The binder in this run, a 75-residue minibinder, covered a patch of β-strands and neighbouring loops on a Nup37-like nucleoporin from Pleocyemata. All structures and changes in binding described here came from computation, not experiment.

Target sequence: MTSPRVCGRVPHRHRLRFLLTSPGMVVCFHPQDPDLLLVAEKKGVLRVYSVTSGCSTLFLRCPGPLLCADWSIPDPALIVAAGAKGLTVWNVASLQPHSEAVEVGGVERILALKVCRSTPGLVATQAAPHTVRVTHLHSNKIPIAVHLKVIGGMSWHQNLPYLAVGSDRKILLWKIDNV

Starting binder: GKKLFDAFEVQMDDDVSRETRQKVENYLLEKVDEMKNTEEIRKVLEEARKKFGVKKLTITFLDSSGKKVKIEVSS

In silico complex, binder last:
């Protein structure tokens, strides 16, 4: 039982406040660079903050409303966001569009997305009303598309192409075969 | 539709406080759809620079052909 009055010496607190122009929808640390924080706003503005400086130099836009976004790893510094016209992908290291809004799967409303941490270009999406897809961004192939009610979310394994999905009272673990 | 500023960077003097930086950035974001050419971009940058008391303000972005463009205003 830890004491709530840990005292004597309180470290200097670096309290950062970020003022946005619309409601924040996503806050997501970069999985490899500990100084990078992605913040995405409902109207389609995404910002990359440095945790150390508390400032952002990079701004990205996609058509709003924006519901979800994630970093793409292991690709260099890519961001994937789901807005009004599907998925948009940026290379934040160079401003080069990479490119390209990638419009995936017609007019589905994407409620959540998670980018695979081991296989380049794999993205898991939860679409309304109850569809889970695993899509390869570069080819637009959909290796998995299932009717599944997600409860509790989706999570990728850090090193293997395994996706965990919560549904009802079950945790489903999917191995995503290559190609 | 045509898109300017699908991605851009903003730079200003190192001594600008974090709060002032955020105000400048939000001002630019509110005006981003009004900045359709180099002249309008410089006008908005100069307005922001003067309004918030910043000495130098730079925006870097990609134009419609994918070429990197850098525009700077200073006192």
């Amino acid at each position: 039982m830890t004491s709530p009055r840990v005292c004597g010496r309180v470290p200097h607190r670096h309290r950062l406040r970020f003022l946005l122009t619309s409601p924040g929808m996503v806050v997501c640390f970069h999985p490899q660079d500990p100084d990078l924080l992605l913040v995405a706003e409902k109207k389609g503005v995404l910002r990359v903050y440095s945790v150390t400086s508390g400032c952002s130099t990079l701004f990205l836009r996609c058509p709003g409303p924006l519901l979800c976004a994630d970093w793409s790893i292991p690709d260099p510094a890519l961001i994937v966001a789901a807005g009004a016209k599907g998925l948009t992908v940026w290379n934040v290291a160079s401003l080069q569009p990479h490119s390209e809004a990638v419009e995936v799967g017609g007019v589905e409303r994407i409620l959540a997305l998670k980018v695979c941490r081991s296989t380049p270009g794999l993205v898991a999406t939860q679409a309304a009303p109850h569809t889970v897809r695993v899509t390869h961004l570069h080819s637009n192939k959909i290796p998995i598309a299932v009717h599944l009610k997600v409860i509790g979310g989706m999570s990728w394994h850090q090193n293997l192409p395994y996706l965990a999905v919560g549904s009802d009272r079950k945790i489903l673990l999917w191995k995503i075969d290559n190609v | 539709g045509k898109k300017l500023f699908d991605a851009f960077e903003v730079q200003m003097d190192d001594d600008v406080s974090r709060e002032t930086r955020q105000k400048v950035e939000n001002y630019l974001l509110e005006k981003v759809d009004e900045m359709k050419n180099t002249e309008e971009i410089r006008k908005v940058l100069e307005e922001a620079r003067k309004k918030f008391g910043v000495k130098k303000l730079t925006i870097t972005f990609l134009d419609s052909s994918g070429k990197k463009v850098k525009i700077e205003v200073s006192s």

The binder's first strand paired with the target's, with Asp6, Phe8 and Val10 making backbone hydrogen bonds to target Arg61, Phe59 and Thr57, respectively. Its first helix lay alongside, reaching from target Leu16 and Gly54 across Phe59 to Arg61. Each round mutated the binder and compared the result with the baseline, the best design up to that point.

Round 1 tried Arg21Leu in the helix, where arginine rested against target Cys55. The mutation left a weaker predicted binder and was dropped. Leucine kept that contact, while binder Glu9 lost touch with target Thr57, so a greasier side chain apparently had little to offer here.

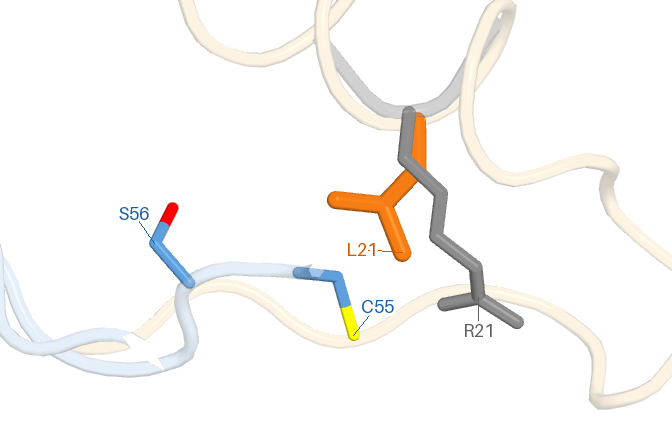
Arg21Leu beside target Cys55 and Ser56, with the old side chain in gray, the new one in orange and target residues in blue. Only one of the repeated predictions is pictured each time, with dashes for its possible hydrogen bonds; the text counts only contacts that most of the models share.

Round 2 made Gln22Glu. The glutamine hydrogen-bonded to the backbone of target Arg17 and Leu19 and leaned on Phe18. This variant outperformed the baseline in predicted binding and replaced it. Glutamate gave up the Arg17 bond but kept the other contacts and added packing against Leu19. That closer fit may have helped, as may a negative charge near an arginine-rich stretch of the target.

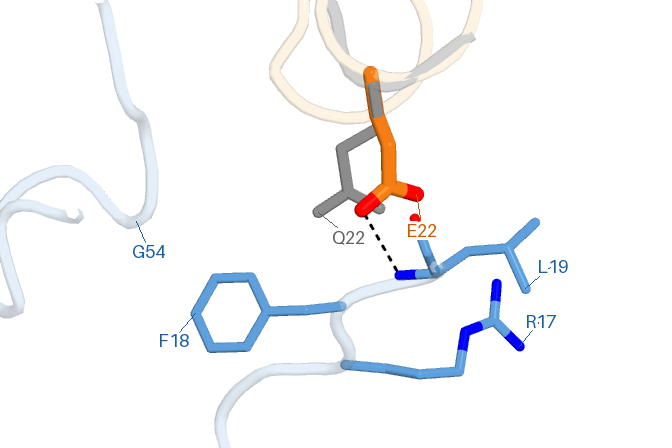
Gln22Glu with target Arg17, Phe18, Leu19 and Gly54.

Round 3 introduced Leu29Phe, at a helix position that sat on target Val45 and Phe59. Incorporating it sharply reduced predicted affinity, and it was discarded. No reliable bound arrangement emerged, possibly because the rigid ring was too large for the space.

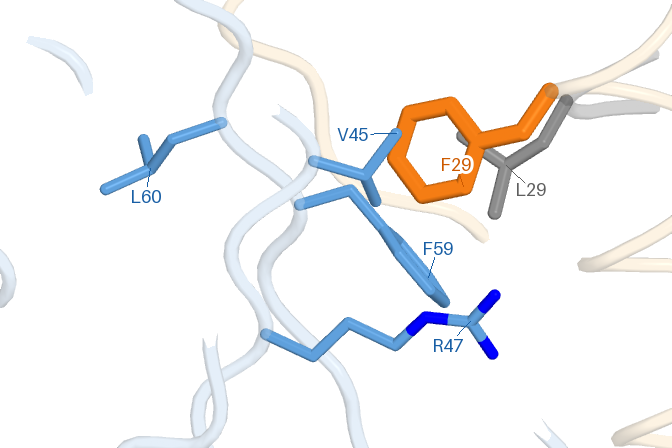
Leu29Phe with target Val45, Arg47, Phe59 and Leu60.

Round 4 combined Leu29Val+Val32Leu, changing that same leucine and a valine that touched target Arg61. The pair was a predicted upgrade and became the baseline. Val29 held on to target Val45 and Phe59 and added Thr21, while Leu32 stayed against Arg61. Binder Arg18 and Glu25 also gained hydrogen bonds to target Gly54 and Ser56. Redistributing bulk may have seated the helix better, though neither mutation could be credited alone.

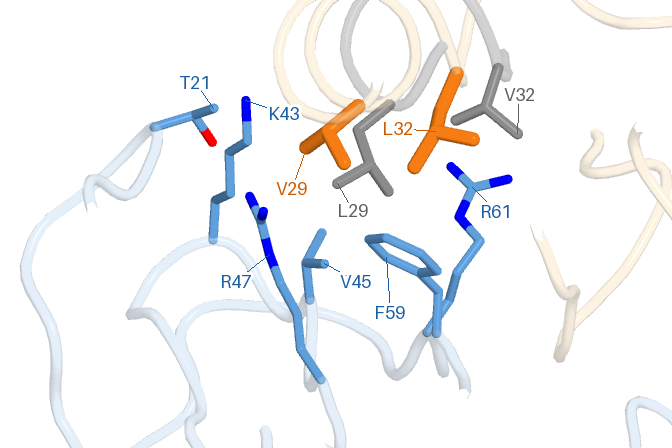
Leu29Val+Val32Leu with target Thr21, Val45, Phe59 and Arg61.

Round 5 tested Ala7Ser in the first strand, where alanine only grazed target Phe59, Leu60, Pro97 and Ser99. Predicted affinity came out about level, so alanine stayed. Serine nestled against Leu60 and Pro97 and hydrogen-bonded to the backbone of target His98. The new bond may merely have repaid the cost of taking a hydroxyl out of water.

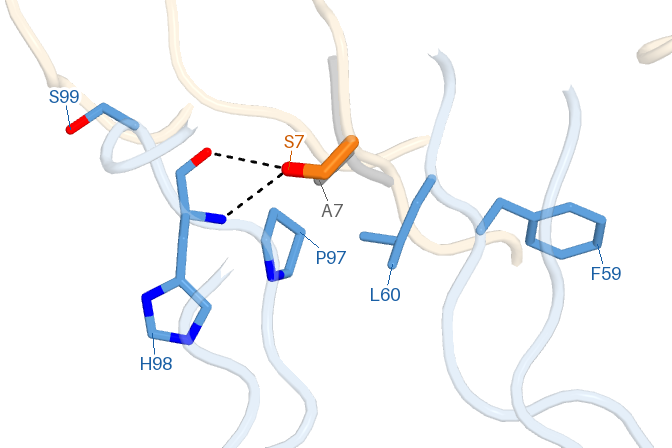
Ala7Ser with target Phe59, Leu60, Pro97, His98 and Ser99.

Round 6 brought in Asp33Pro, replacing a helix residue that formed a salt bridge with target Arg61. It left the binder far weaker in the prediction and was rejected. Proline still touched Arg61 but could not pair with its charge. Lacking a backbone NH, it may also have disturbed the helix.

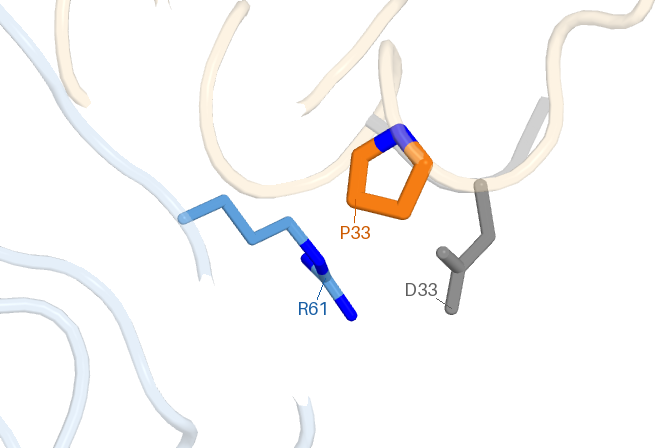
Asp33Pro beside target Arg61.

Round 7 tried Arg18Glu. The arginine lay against target Gly54 and hydrogen-bonded to the backbone of both Gly54 and Arg17. The variant fell far short of the baseline in predicted binding and was set aside. Glutamate merely brushed target Leu16, Ser53 and Gly54. Arginine can donate hydrogen bonds to backbone carbonyls from a long reach, which the shorter, negative side chain presumably could not replace.

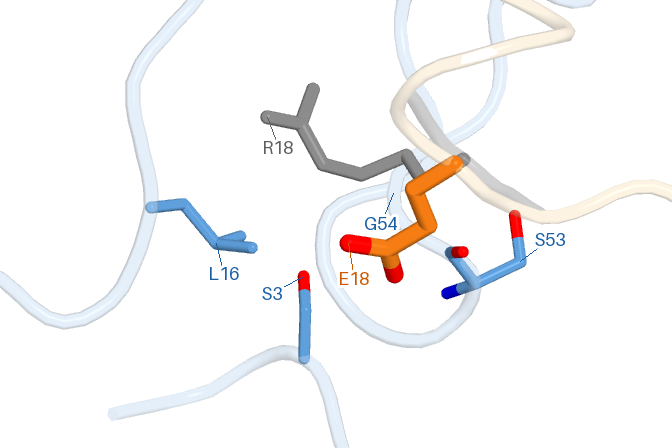
Arg18Glu near target Leu16, Ser53 and Gly54, with the old binder laid onto the new pose.

Round 8 made Asn26Leu in the helix. Asparagine touched target Thr21 and hydrogen-bonded to Arg47 and the backbone of Leu19. The change greatly lowered predicted affinity and was not kept. Leucine settled against Leu19 and Leu20 without those bonds, and binder Glu30 lost a salt bridge to target Lys43. Hydrophobic contact seemed a poor substitute for well-placed polar partners.

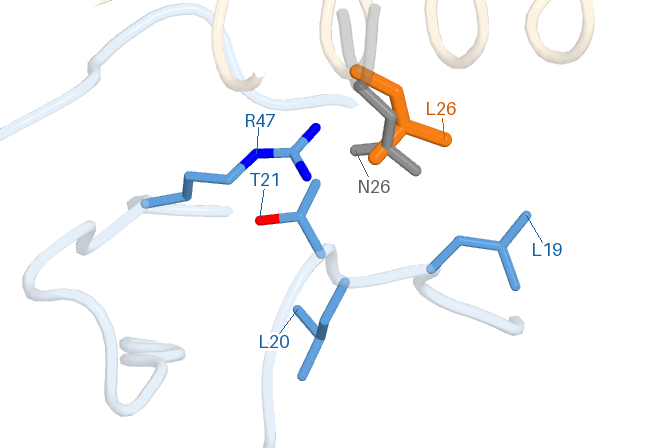
Asn26Leu with target Leu19, Leu20, Thr21 and Arg47.

Round 9 put Ala7Pro at the lightly engaged strand position near target Leu60 and Pro97. This was a large predicted downgrade, and alanine remained. Proline contacted target Leu60 and Leu95, but the neighbouring binder Asp6 lost its backbone bond to target Arg61. Since serine was tolerated, the likely problem was proline's ring constraining the backbone needed for strand pairing.

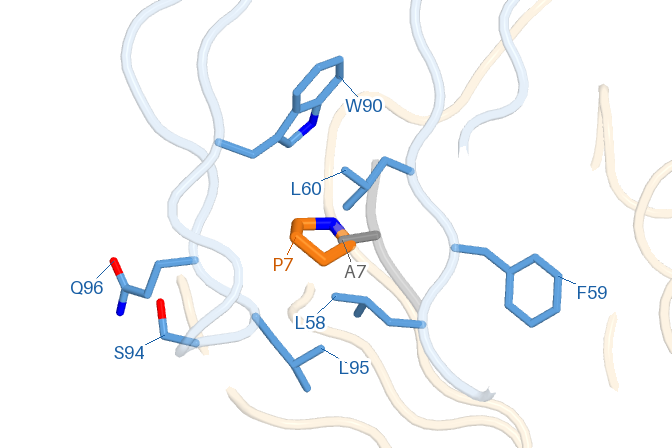
Ala7Pro with target Leu58, Phe59, Leu60 and Leu95.

Round 10 tested Glu30Ser, at the helix residue that touched target Thr21 and paired with Lys43. The prediction was roughly a tie, and the baseline stood. Serine scarcely reached Lys43, suggesting that the salt bridge was worth little, as is common for charge pairs exposed to water.

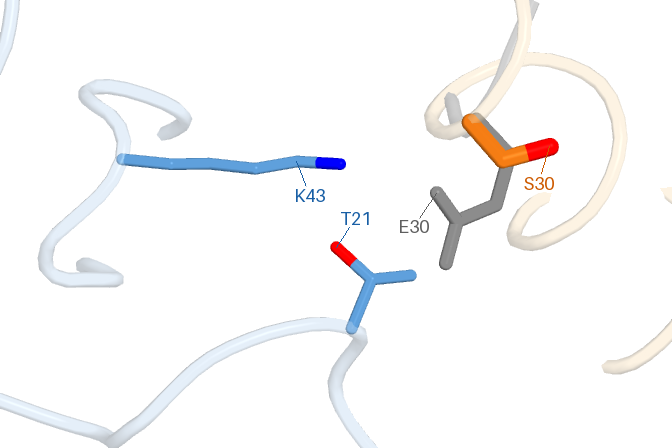
Glu30Ser with target Thr21 and Lys43.

Round 11 introduced Arg18His, again changing the residue bonded to the backbone of target Arg17 and Gly54. It gave a weaker predicted binder and was dropped. Histidine preserved the packing and hydrogen bond at Gly54 but lost the bond to Arg17. Keeping part of arginine's role may explain why it cost less than glutamate had.

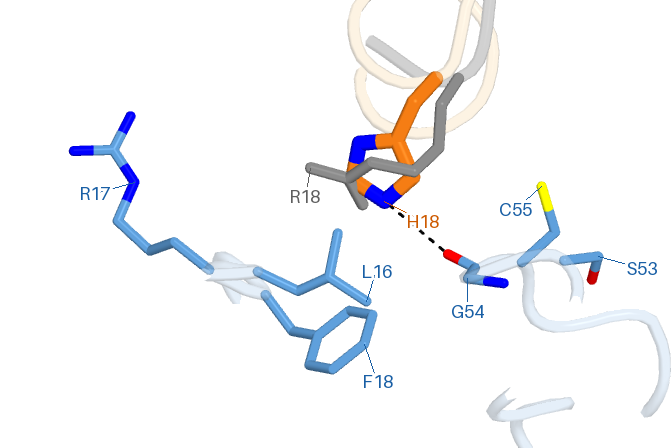
Arg18His with target Leu16, Arg17, Ser53 and Gly54.

Round 12 combined Lys3Ile+Glu22Gln. Lys3, in a binder loop, rested on target Arg61, while Glu22 packed against target Leu19 and bonded to its backbone. The double mutant trailed the baseline badly in predicted binding and was discarded. Ile3 found no lasting contact. Gln22 regained the bond to target Arg17 but lost the Leu19 packing, and binder Arg18 lost its bond to target Gly54. The result agreed with the earlier preference for Glu22, although Ile3 could have shared the blame.

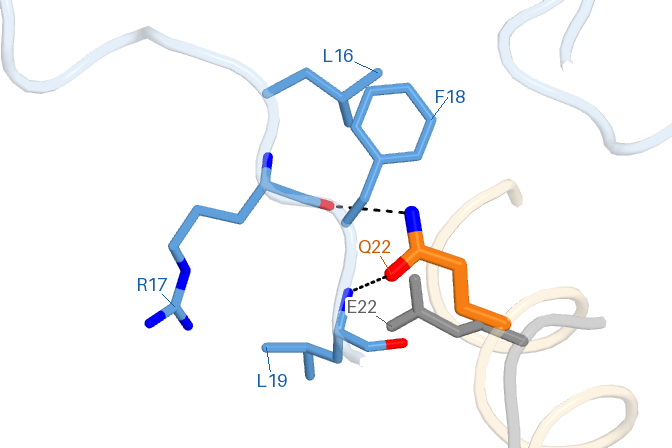
Glu22Gln with target Leu16, Arg17, Phe18 and Leu19.

Round 13 paired Arg18Leu+Glu30Lys, altering the helix's links to target Arg17 and Gly54 and to Thr21 and Lys43. Together they reduced predicted affinity, and neither was kept. Leu18 still touched Gly54 but made no hydrogen bonds, and Lys30 touched Thr21 without the salt bridge. Earlier rounds made position 18 the likelier cause, but placing a positive charge near Lys43 might also have hurt.

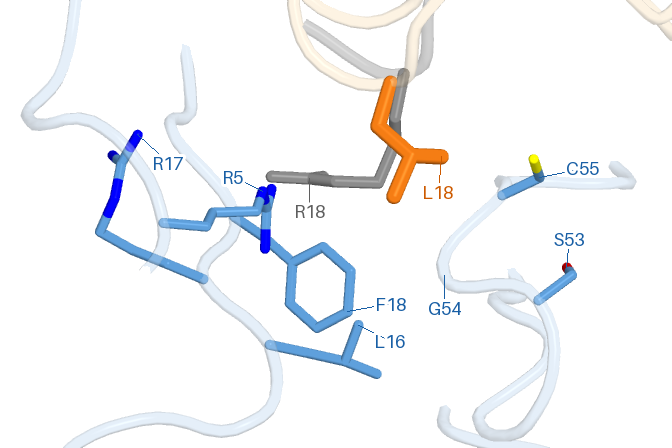
Arg18Leu with target Leu16, Arg17, Ser53 and Gly54.

Round 14 tried Lys3Glu, reversing the charge of the lysine that lay against target Arg61. It was a predicted downgrade, so lysine stayed. Glutamate kept the packing and even formed a salt bridge with Arg61, while binder Glu25 lost its hydrogen bond to target Ser56. These contacts did not clearly explain the result.

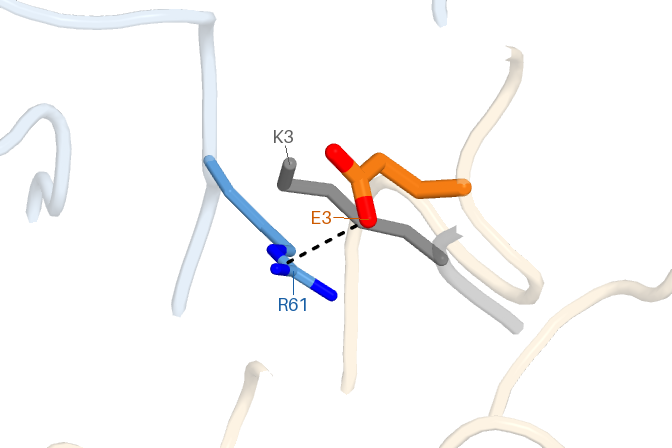
Lys3Glu beside target Arg61.

Round 15 made Asn26Asp, at the residue bonded to target Arg47 and the Leu19 backbone. Predicted affinity suffered a heavy loss, and the mutation was rejected. The variant could not be placed on the target with confidence. Aspartate has nearly the same shape as asparagine but is charged and cannot donate a side-chain hydrogen bond. Taken with the leucine result, this suggested that the site needed the neutral amide.

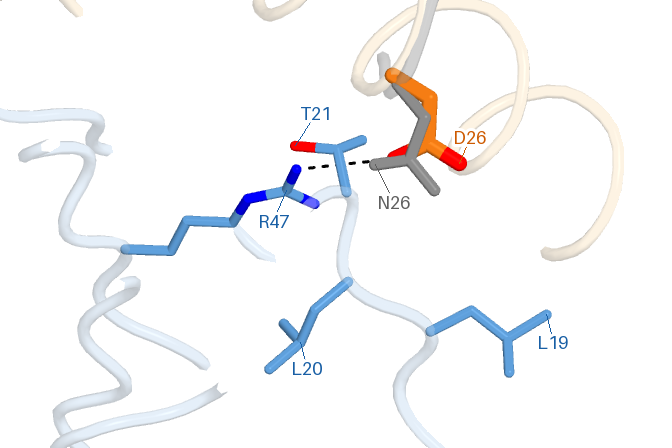
Asn26Asp with target Leu19, Leu20, Thr21 and Arg47.

Round 16 combined Asp6Asn+Leu32Gln. Asp6 paired with the backbone of target Arg61 and touched Ala101, and Leu32 lay against Arg61. The pair left the binder weaker in the prediction and was dropped. Asn6 kept the pairing and added a backbone hydrogen bond to target Trp90, while Gln32 both touched and hydrogen-bonded to Arg61. However, the binder's Asp33 salt bridge to Arg61 and Glu25 bond to target Ser56 disappeared. The new bonds may have been a poor trade, though the two mutations' effects could not be separated.

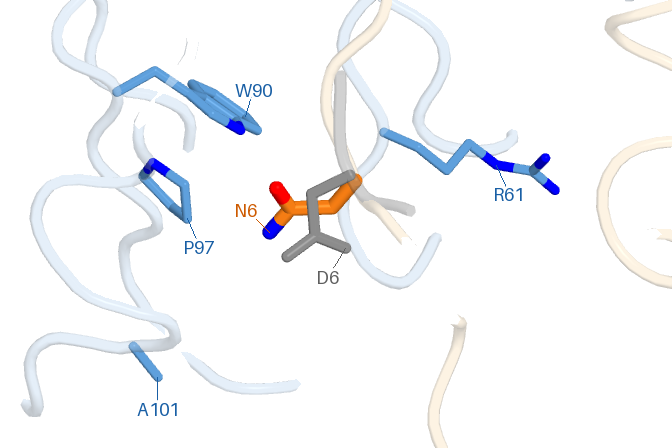
Asp6Asn with target Arg61, Trp90, Pro97 and Ala101.

Round 17 tested Glu9Thr in the first strand, where glutamate touched target Pro97. This variant beat the baseline in predicted binding and took its place. Threonine packed against target Leu58 instead. Its β-branched side chain favors a strand conformation, and removing a charge beside a hydrophobic surface may also have helped.

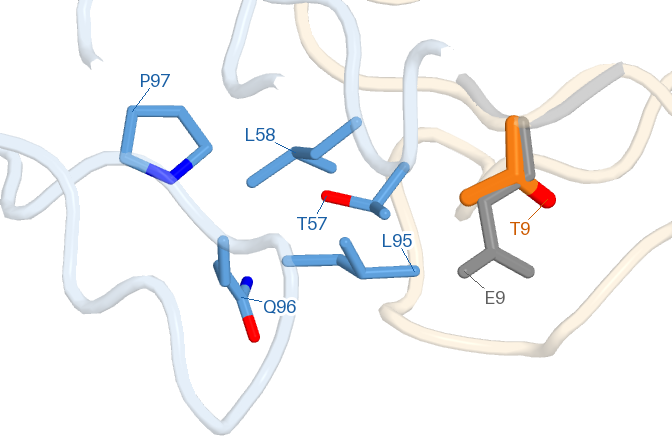
Glu9Thr with target Thr57, Leu58, Leu95 and Pro97.

Round 18 tried Arg18Asn+Glu25Ile. Arg18 lay on target Leu16 and Gly54 and bonded to the backbone of Arg17 and Gly54, while Glu25 touched target Phe59 and bonded to Ser56. Incorporating the pair cut predicted affinity sharply, so the baseline held. Asn18 bonded to the backbone of target Ser53 instead, Ile25 kept only the Phe59 contact, and binder Val29 slipped off Phe59. Losing polar anchors at both positions probably unsettled the helix.

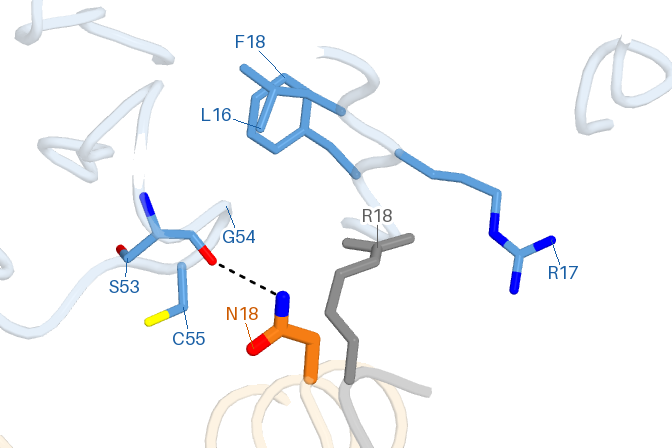
Arg18Asn with target Leu16, Arg17, Ser53 and Gly54.

The best design overall was the round 17 variant, carrying Glu9Thr+Gln22Glu+Leu29Val+Val32Leu. It was predicted to bind far better than the starting design, with a confidently modelled interface.

Final binder: GKKLFDAFTVQMDDDVSRETREKVENYLVEKLDEMKNTEEIRKVLEEARKKFGVKKLTITFLDSSGKKVKIEVSS

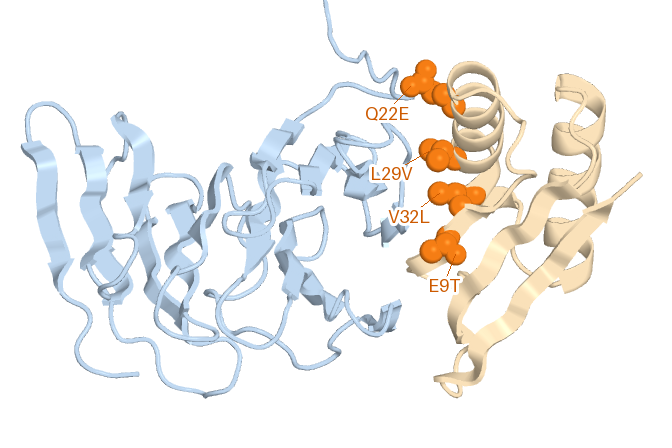
The final complex, with the target in pale blue, the binder in pale orange and side chains that differ from the start as orange spheres.

For this target, the predictions favored a binder that paired a strand with the backbone at target Phe59 and Arg61 and gathered Phe8, Val10 and Val29 around Phe59. Along that strand, threonine suited position 9, and alanine or serine suited position 7. In the helix, the preferred set was Arg18 reaching the backbone of target Arg17 and Gly54, Glu22 against target Leu19, and the amide of Asn26 linking Leu19 and Arg47. Compact Val29 did well together with Leu32, which joined Asp33 at target Arg61, while position 30 could do without its salt bridge.

The predictions argued against proline at binder positions 7 and 33, phenylalanine at 29, leucine at 21, glutamate at 3, and every replacement tried for Arg18 or Asn26. An added hydrogen bond or salt bridge was not, by itself, enough to improve predicted binding.